The target is RidA from Bacilli, a deaminase that clears reactive enamine intermediates. Its binding site here is a largely acidic helical surface with a small hydrophobic patch and flanking loops.

Target sequence: MAIYQNSIIVNRPLLLISGQTPQIEESIPDLIEDQLDIVIAKIDAILTENNAEISNIAKMNIYITDREYLYAVRSKLSNYLKDTKPAMTLVVVSSLIDPLFKVEMDAAVSL

The starting design is a helical minibinder of 73 residues: SQKERILSIGRRAYEIQVASGDSRLKSFPEDFTQEEQTLAHLVINLFAKRGGGEDPEENLEKAADAVARILSS

Predicted starting complex, target first:
């Protein structure tokens, strides 16, 4: 089952979430799964702060630095999004702004 | 210790979630920093992964251990 849909029409105010890095405090954990947990928790916290639901996520962009991370990303997002299917871009990039970052995500949320 | 700090954050968040009856955390204590808000979600998300029916305090301790490991890795 796909975790995204081709398009979504939004006619409500948008909450635009800047790129969320896998760093918390002074820590950048080594494992992709741990980095994903941080990025997802940061998005969760922004949703909570804005009284938004996971089901309101309209678009996600995911940037990874190695195709080996694809399964971990899809698995974590499937568990997180459940029945929510945002528009989605997932790309492999040559690096993120810190070479220790394996994943970064941004999102648009329909309020 | 860092584990004790993380456990304290997670417990406070869990109490709010239980009081609200929601399936996910919907608010934070007013004194939480942005990083504490993220840590709260980390603990709660890992708590949910361990399943229901067990002692919540034991599950919170296990989740806090996992978050402490993440922060030290």
């Amino acid at each position: 089952m796909a975790i995204y849909q081709n398009s979504i029409i939004v006619n409500r105010p948008l909450l635009l979430i800047s790129g969320q890095t896998p760093q918390i405090e002074e820590s950048i954990p080594d494992l992709i799964e741990d980095q994903l947990d941080i990025v997802i928790a940061k998005i969760d916290a922004i949703l909570t702060e804005n009284n938004a639901e996971i089901s309101n996520i309209a678009k996600m962009n995911i940037y990874i630095t190695d195709r080996e991370y694809l399964y971990a990303v899809r698995s974590k997002l499937s568990n997180y999004l459940k029945d929510t299917k945002p528009a989605m871009t997932l790309v492999v990039v040559s690096s993120l702004i810190d070479p220790l970052f394996k994943v970064e995500m941004d999102a648009a949320v329909s309020l | 210790s860092q584990k004790e700090r993380i456990l304290s954050i997670g417990r406070r968040a869990y109490e709010i979630q239980v009081a609200s009856g929601d399936s996910r955390l919907k608010s934070f204590p007013e004194d939480f920093t942005q990083e504490e808000q993220t840590l709260a979600h980390l603990v709660i998300n890992l708590f949910a992964k361990r399943g229901g029916g067990e002692d919540p305090e034991e599950n919170l301790e296990k989740a806090a251990d996992a978050v402490a490991r993440i922060l030290s890795s």

All structures and binding effects described here come from computation, not experiment. Each design mutates the current lead, the best binder so far, and is compared with it.

Carrying leucine 25 to lysine and arginine 69 to leucine, the binder is predicted to bind far worse than the starting design. Its backbone at position 25 loses a hydrogen bond to target Thr48, and Leu69 cannot replace the salt bridge to target Asp34. Either loss could be responsible.

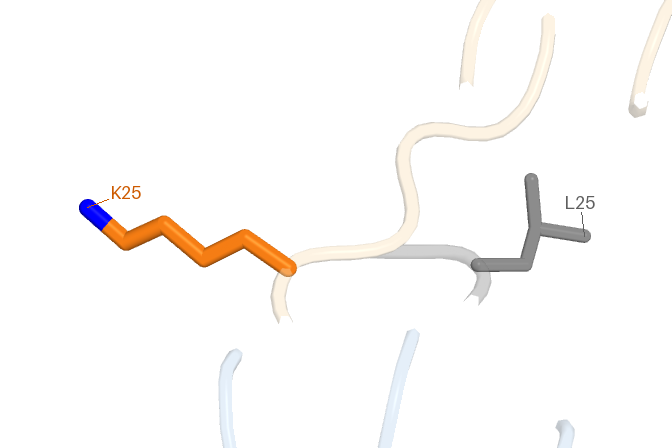
Leucine 25 to lysine, with the old binder laid onto the new pose: old side chains are gray, new ones orange, and target residues (none close enough here) blue. Here and below, any dashes link polar atoms that lie close in one sampled model; a bond that most other predictions lack is treated as absent in the text.

Mutating arginine 5 to asparagine and threonine 38 to leucine severely compromises predicted affinity. Leu38 touches the same target residues as threonine, but Asn5 gives up a salt bridge to target Glu25. The binder's Leu39 and Leu42 also lose some packing, perhaps displaced by their bulkier neighbor.

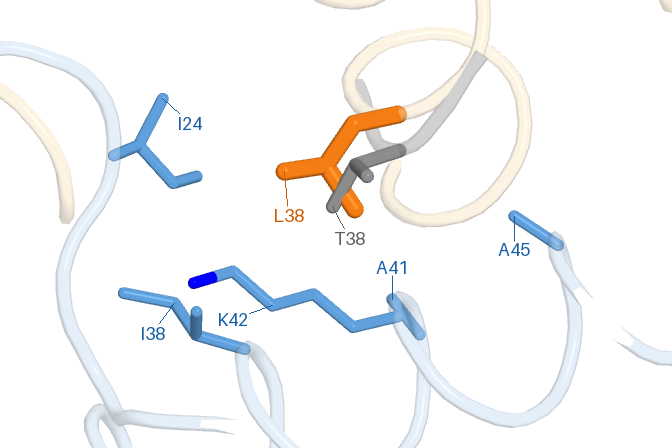
Threonine 38 to leucine, beside target Ile24, Ala41 and Lys42.

In the variant with leucine 39 to isoleucine and leucine 42 to arginine, computed recognition of the target is far poorer. No reliable pose emerges. The original leucines cover target Ile24, Ile38 and Ala41, so burying a charge in this hydrophobic patch is a plausible cause.

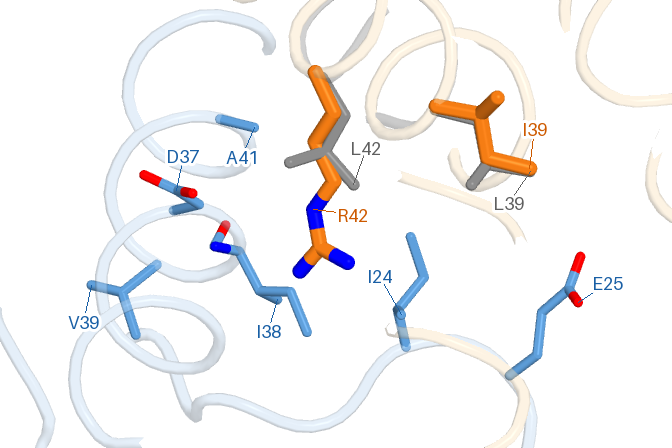
Leucine 42 to arginine and leucine 39 to isoleucine, laid onto the earlier pose near target Ile24, Asp37, Ile38 and Ala41.

With arginine 5 to glutamate and phenylalanine 28 to histidine, the design is expected to bind like the current lead, which stays in place. The bridge to target Glu25 disappears, as does the ring's packing against target Ala45 and Thr48, suggesting that neither is essential.

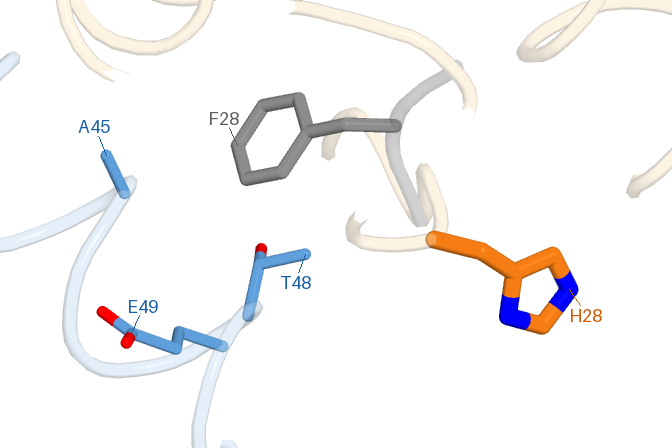
Phenylalanine 28 to histidine, near target Ala45, Thr48 and Glu49.

The mutations arginine 24 to lysine and histidine 41 to tryptophan sharply reduce modelled affinity. Lys24 keeps the charge but not the salt bridges to target Asp44 and Glu53. Trp41 still lies against target Ala41 and Asp44, but lacks histidine's hydrogen bond to Thr48. Shape may matter at either position.

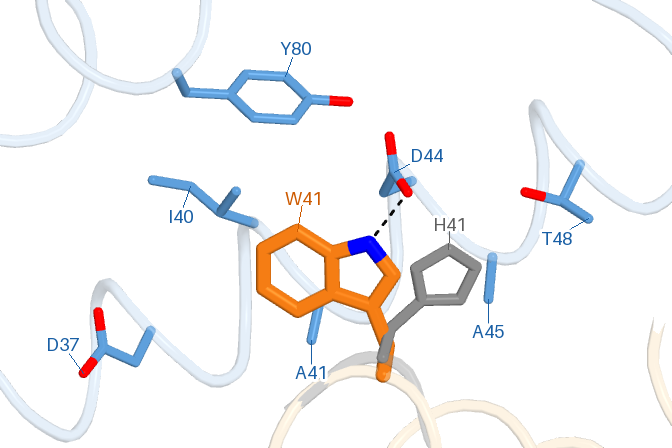
Histidine 41 to tryptophan, facing target Ala41, Asp44, Ala45 and Thr48.

In the design combining serine 27 to valine with arginine 69 to leucine, predicted recognition is poorer. Binder position 27 only grazes target Thr48 either way. The lost bridge to target Asp34, or hydrogen bonds lost elsewhere, may explain the decline.

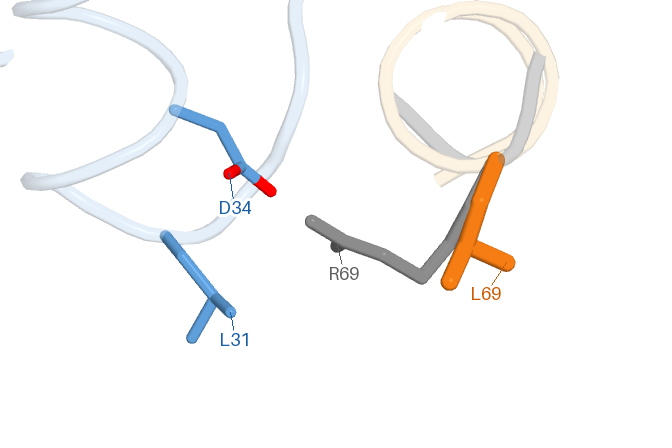
Arginine 69 to leucine, near target Leu31 and Asp34.

Carrying serine 73 to glutamine, the binder is predicted to bind much like the current lead, and the mutation is not kept. The longer side chain rests on target Pro29 and hydrogen-bonds to the Asp30 backbone. The binder's Arg69 and Leu71 lose polar contacts, however, possibly cancelling the gain.

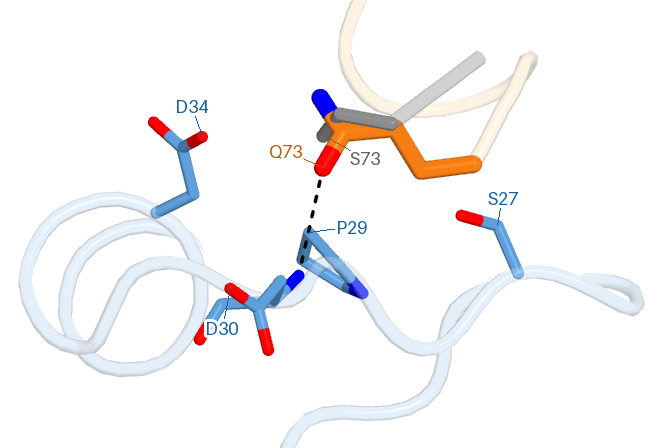
Serine 73 to glutamine, beside target Pro29, Asp30 and Asp34.

Mutating leucine 25 to tryptophan and glutamate 35 to lysine greatly weakens computed affinity. Binder position 25 again loses its backbone hydrogen bond to target Thr48. Lys35 stays against target Glu25, but without glutamate's hydrogen bond to that residue's backbone.

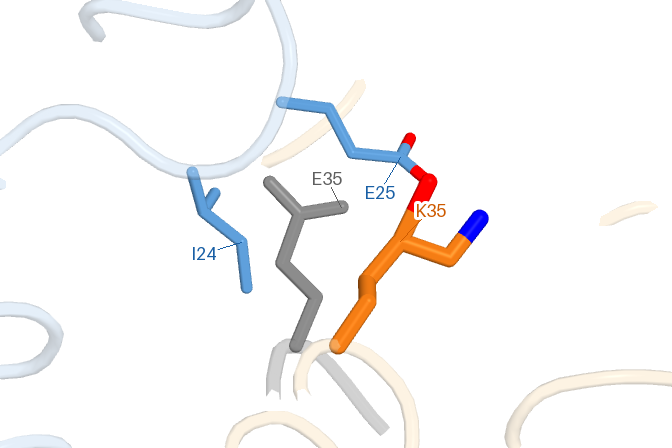
Glutamate 35 to lysine in the double mutant, near target Ile24 and Glu25.

In the variant with lysine 26 to glutamate and leucine 46 to valine, modelled recognition is poorer. Glu26 cannot keep lysine's salt bridge to target Glu53. This seems the likelier cause, since the binder's Leu46 has only a glancing contact with target Asp37 to lose.

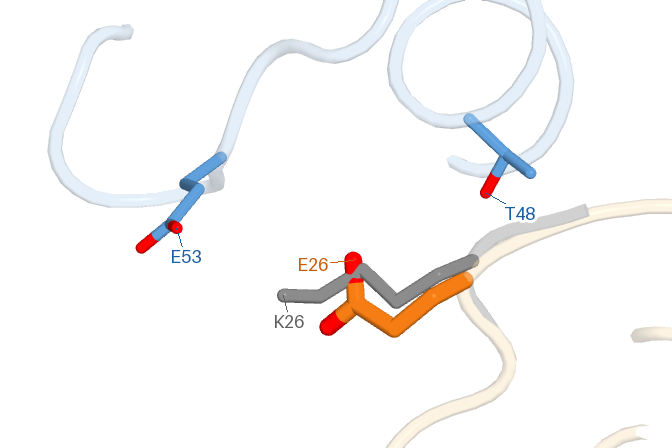
Lysine 26 to glutamate, near target Thr48 and Glu53.

Carrying glutamate 35 to lysine alone, the binder is expected to bind worse. A repulsion with target Glu25 goes, but so does the hydrogen bond to its backbone, and no salt bridge forms. The steeper drop alongside binder Trp25 suggests that tryptophan has its own cost.

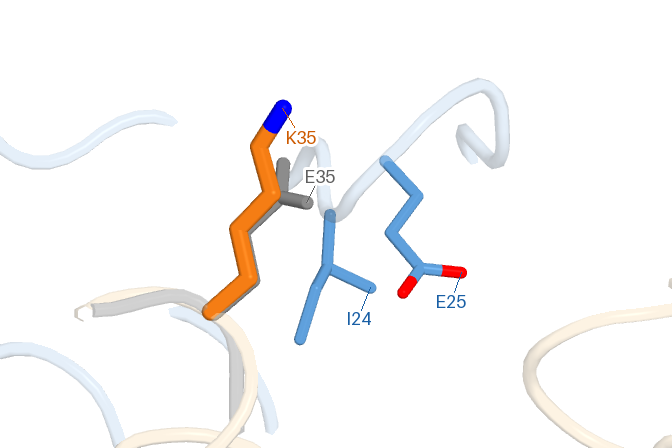
Glutamate 35 to lysine alone, near target Ile24 and Glu25.

The phenylalanine 28 to arginine mutation boosts predicted affinity, and this design becomes the current lead. The loop residue trades packing against target Ala45 and Thr48 for a salt bridge to target Glu49. A positive charge appears to suit this acidic edge.

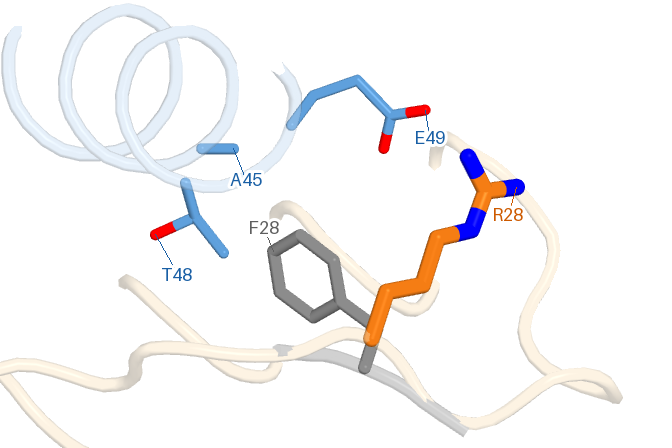
Phenylalanine 28 to arginine, near target Ala45, Thr48 and Glu49.

With glutamate 35 to lysine and serine 73 to glutamine added, computed recognition is better, and both are kept. Lys35 leaves the interface, relieving repulsion with target Glu25, while Gln73 engages target Pro29 and Asp30. Neither helps alone in the starting design, and the contacts do not fully explain the difference.

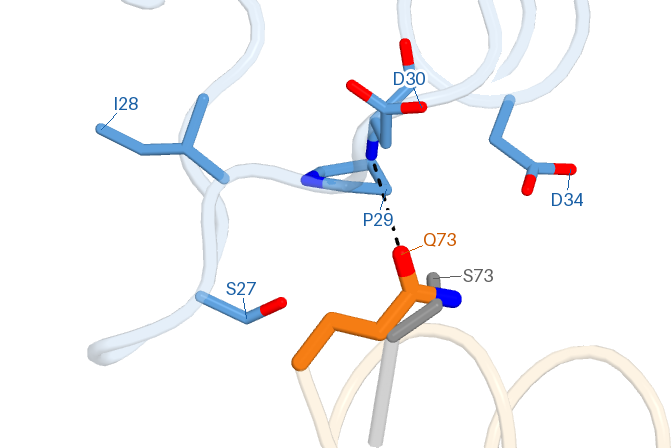
Serine 73 to glutamine, beside target Ile28, Pro29 and Asp30.

Carrying arginine 24 to leucine and glutamine 73 to valine, the binder is predicted to bind like the current lead, and neither mutation is kept. Both positions shed their polar contacts but still touch target Asp44 and Pro29, respectively. Why this costs so little is unclear.

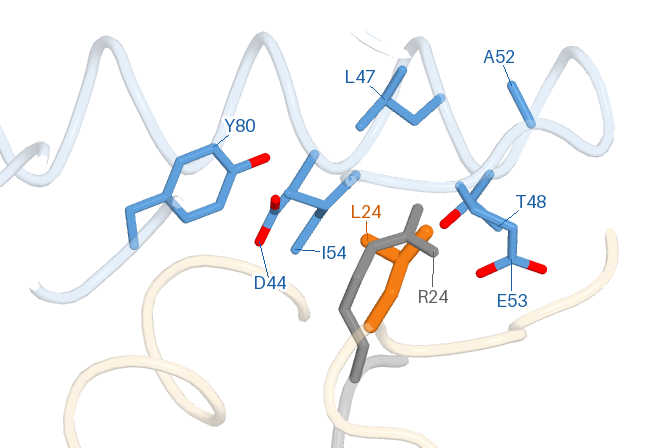
Arginine 24 to leucine, near target Asp44, Glu53 and Ile54.

Mutating lysine 49 to glutamate and alanine 66 to arginine raises modelled affinity, giving a new lead. The binder's Glu49 bridges to target Lys76 in place of Asp37, while Arg66 reaches target Asp34 and Asp37 from the third helix. Each also sits near a like charge, but the attractions apparently prevail.

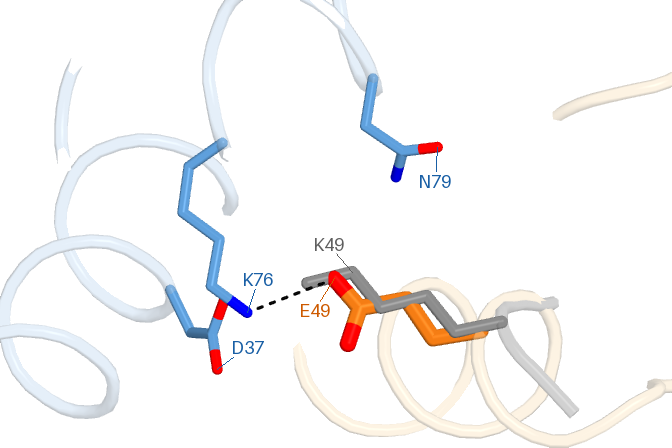
Lysine 49 to glutamate, near target Asp37, Lys76 and Asn79.

In the variant with glutamine 37 to tyrosine and glutamine 73 to valine, predicted recognition is far poorer. Tyr37 gains contacts with target Ala45, Thr48 and Glu49, but the binder's Arg24 and position 73 lose hydrogen bonds. The ring may disturb the polar network around target Thr48.

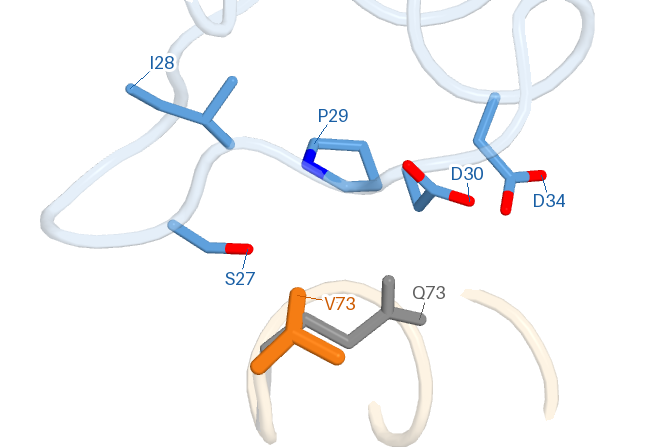
Glutamine 73 to valine, beside target Pro29 and Asp30.

Carrying leucine 46 to arginine, the binder is expected to bind far worse. Arg46 gains bridges to target Asp34 and Asp37, but binder Arg66 already serves both, and target Lys76 is close. Crowded positive charge may shift the binder, whose Arg24 and Lys26 lose contacts.

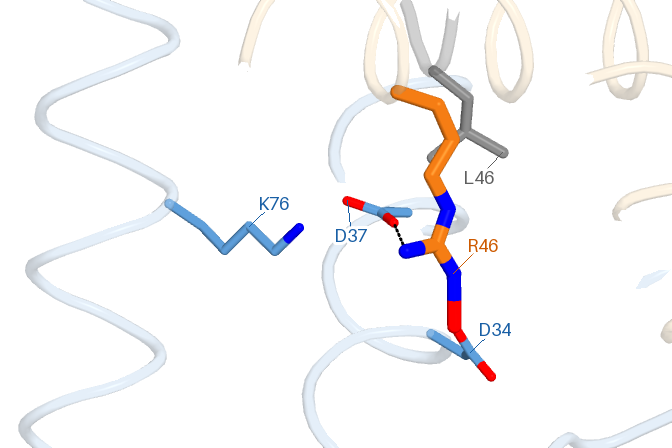
Leucine 46 to arginine, near target Asp34, Asp37 and Lys76.

The mutations threonine 38 to methionine and leucine 42 to phenylalanine severely compromise computed affinity. Both larger side chains reach target Ile24, while binder Arg5 and His41 lose contacts. The extra bulk may keep the helix from seating well.

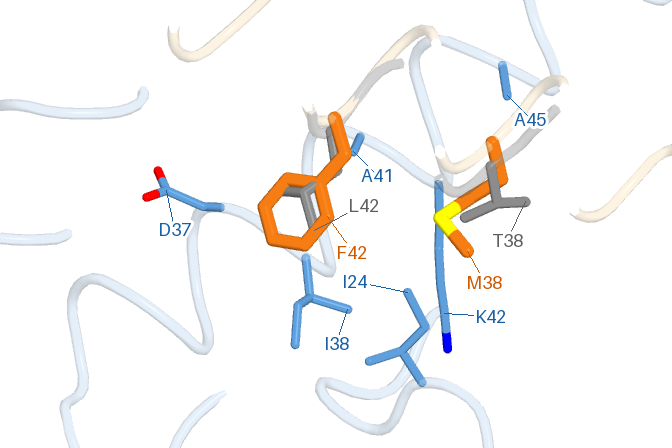
Leucine 42 to phenylalanine and threonine 38 to methionine, facing target Ile24, Ile38, Ala41 and Lys42.

In the histidine 41 to aspartate variant, predicted recognition is far poorer, with no dependable pose. Histidine nestles against target Ala41, Ala45 and Thr48 and hydrogen-bonds to Asp44. Aspartate would likely fill less space and repel that acid.

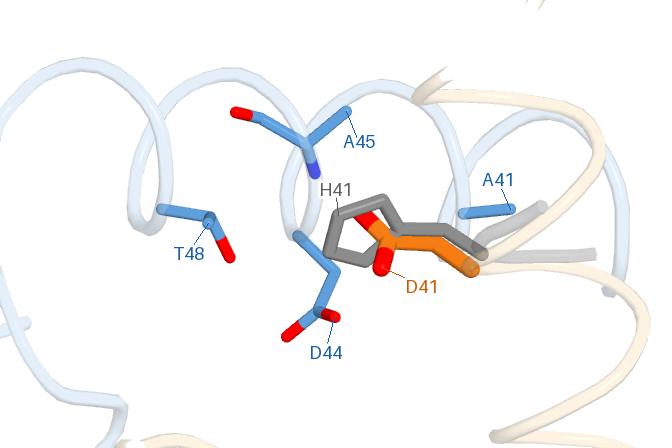
Histidine 41 to aspartate, near target Ala41, Asp44, Ala45 and Thr48.

Carrying leucine 42 to phenylalanine and glutamate 49 to alanine, the binder is predicted to bind far worse. Phe42 again adds contact with target Ile24, while Ala49 forfeits the bridge to target Lys76. Bulk, lost charge or both may be responsible.

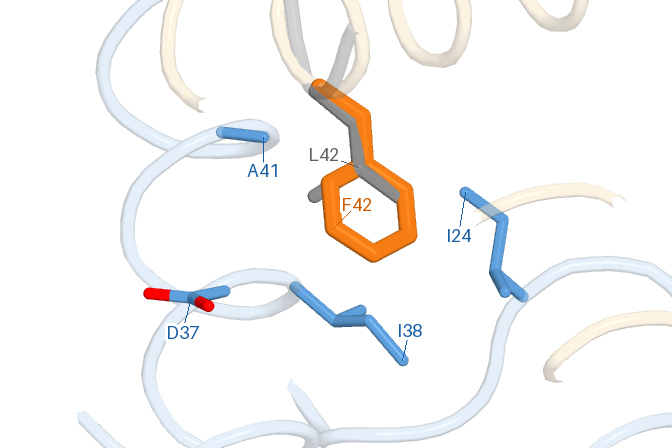
Leucine 42 to phenylalanine, facing target Ile24, Asp37, Ile38 and Ala41.

The best design carries Arg28, Lys35, Glu49, Arg66 and Gln73, and is predicted to bind far better than the start: SQKERILSIGRRAYEIQVASGDSRLKSRPEDFTQKEQTLAHLVINLFAERGGGEDPEENLEKAADRVARILSQ

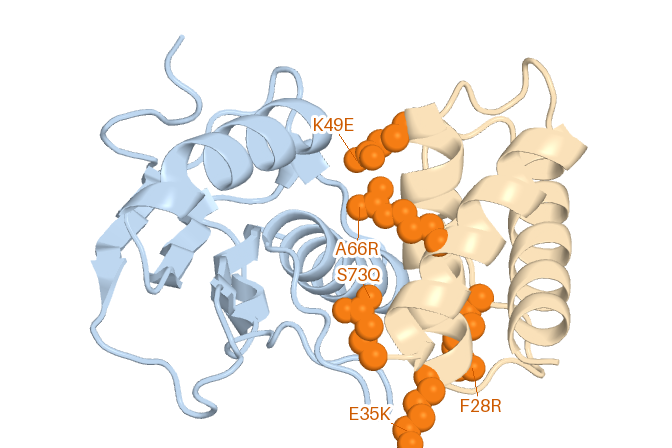
The final complex, with the target pale blue, the binder pale orange and mutated side chains as orange spheres.

The predictions favor a binder centered on His41, against target Asp44, and Leu42, on the hydrophobic patch, flanked by Thr38 and Leu39. Around this core they favor matched charges: binder Glu49 and Arg66 together facing target Lys76, Asp34 and Asp37, and, near target Glu53, a basic binder loop that retains Leu25. Arg28 helps, although its salt bridge is not a steady contact in the final model. Lys35 and Gln73 are favored as a pair once Arg28 is present. The predictions argue against an acid at binder position 41, arginine at 46 beside Arg66, and probably extra bulk at 38 or 42, even where such changes add contacts.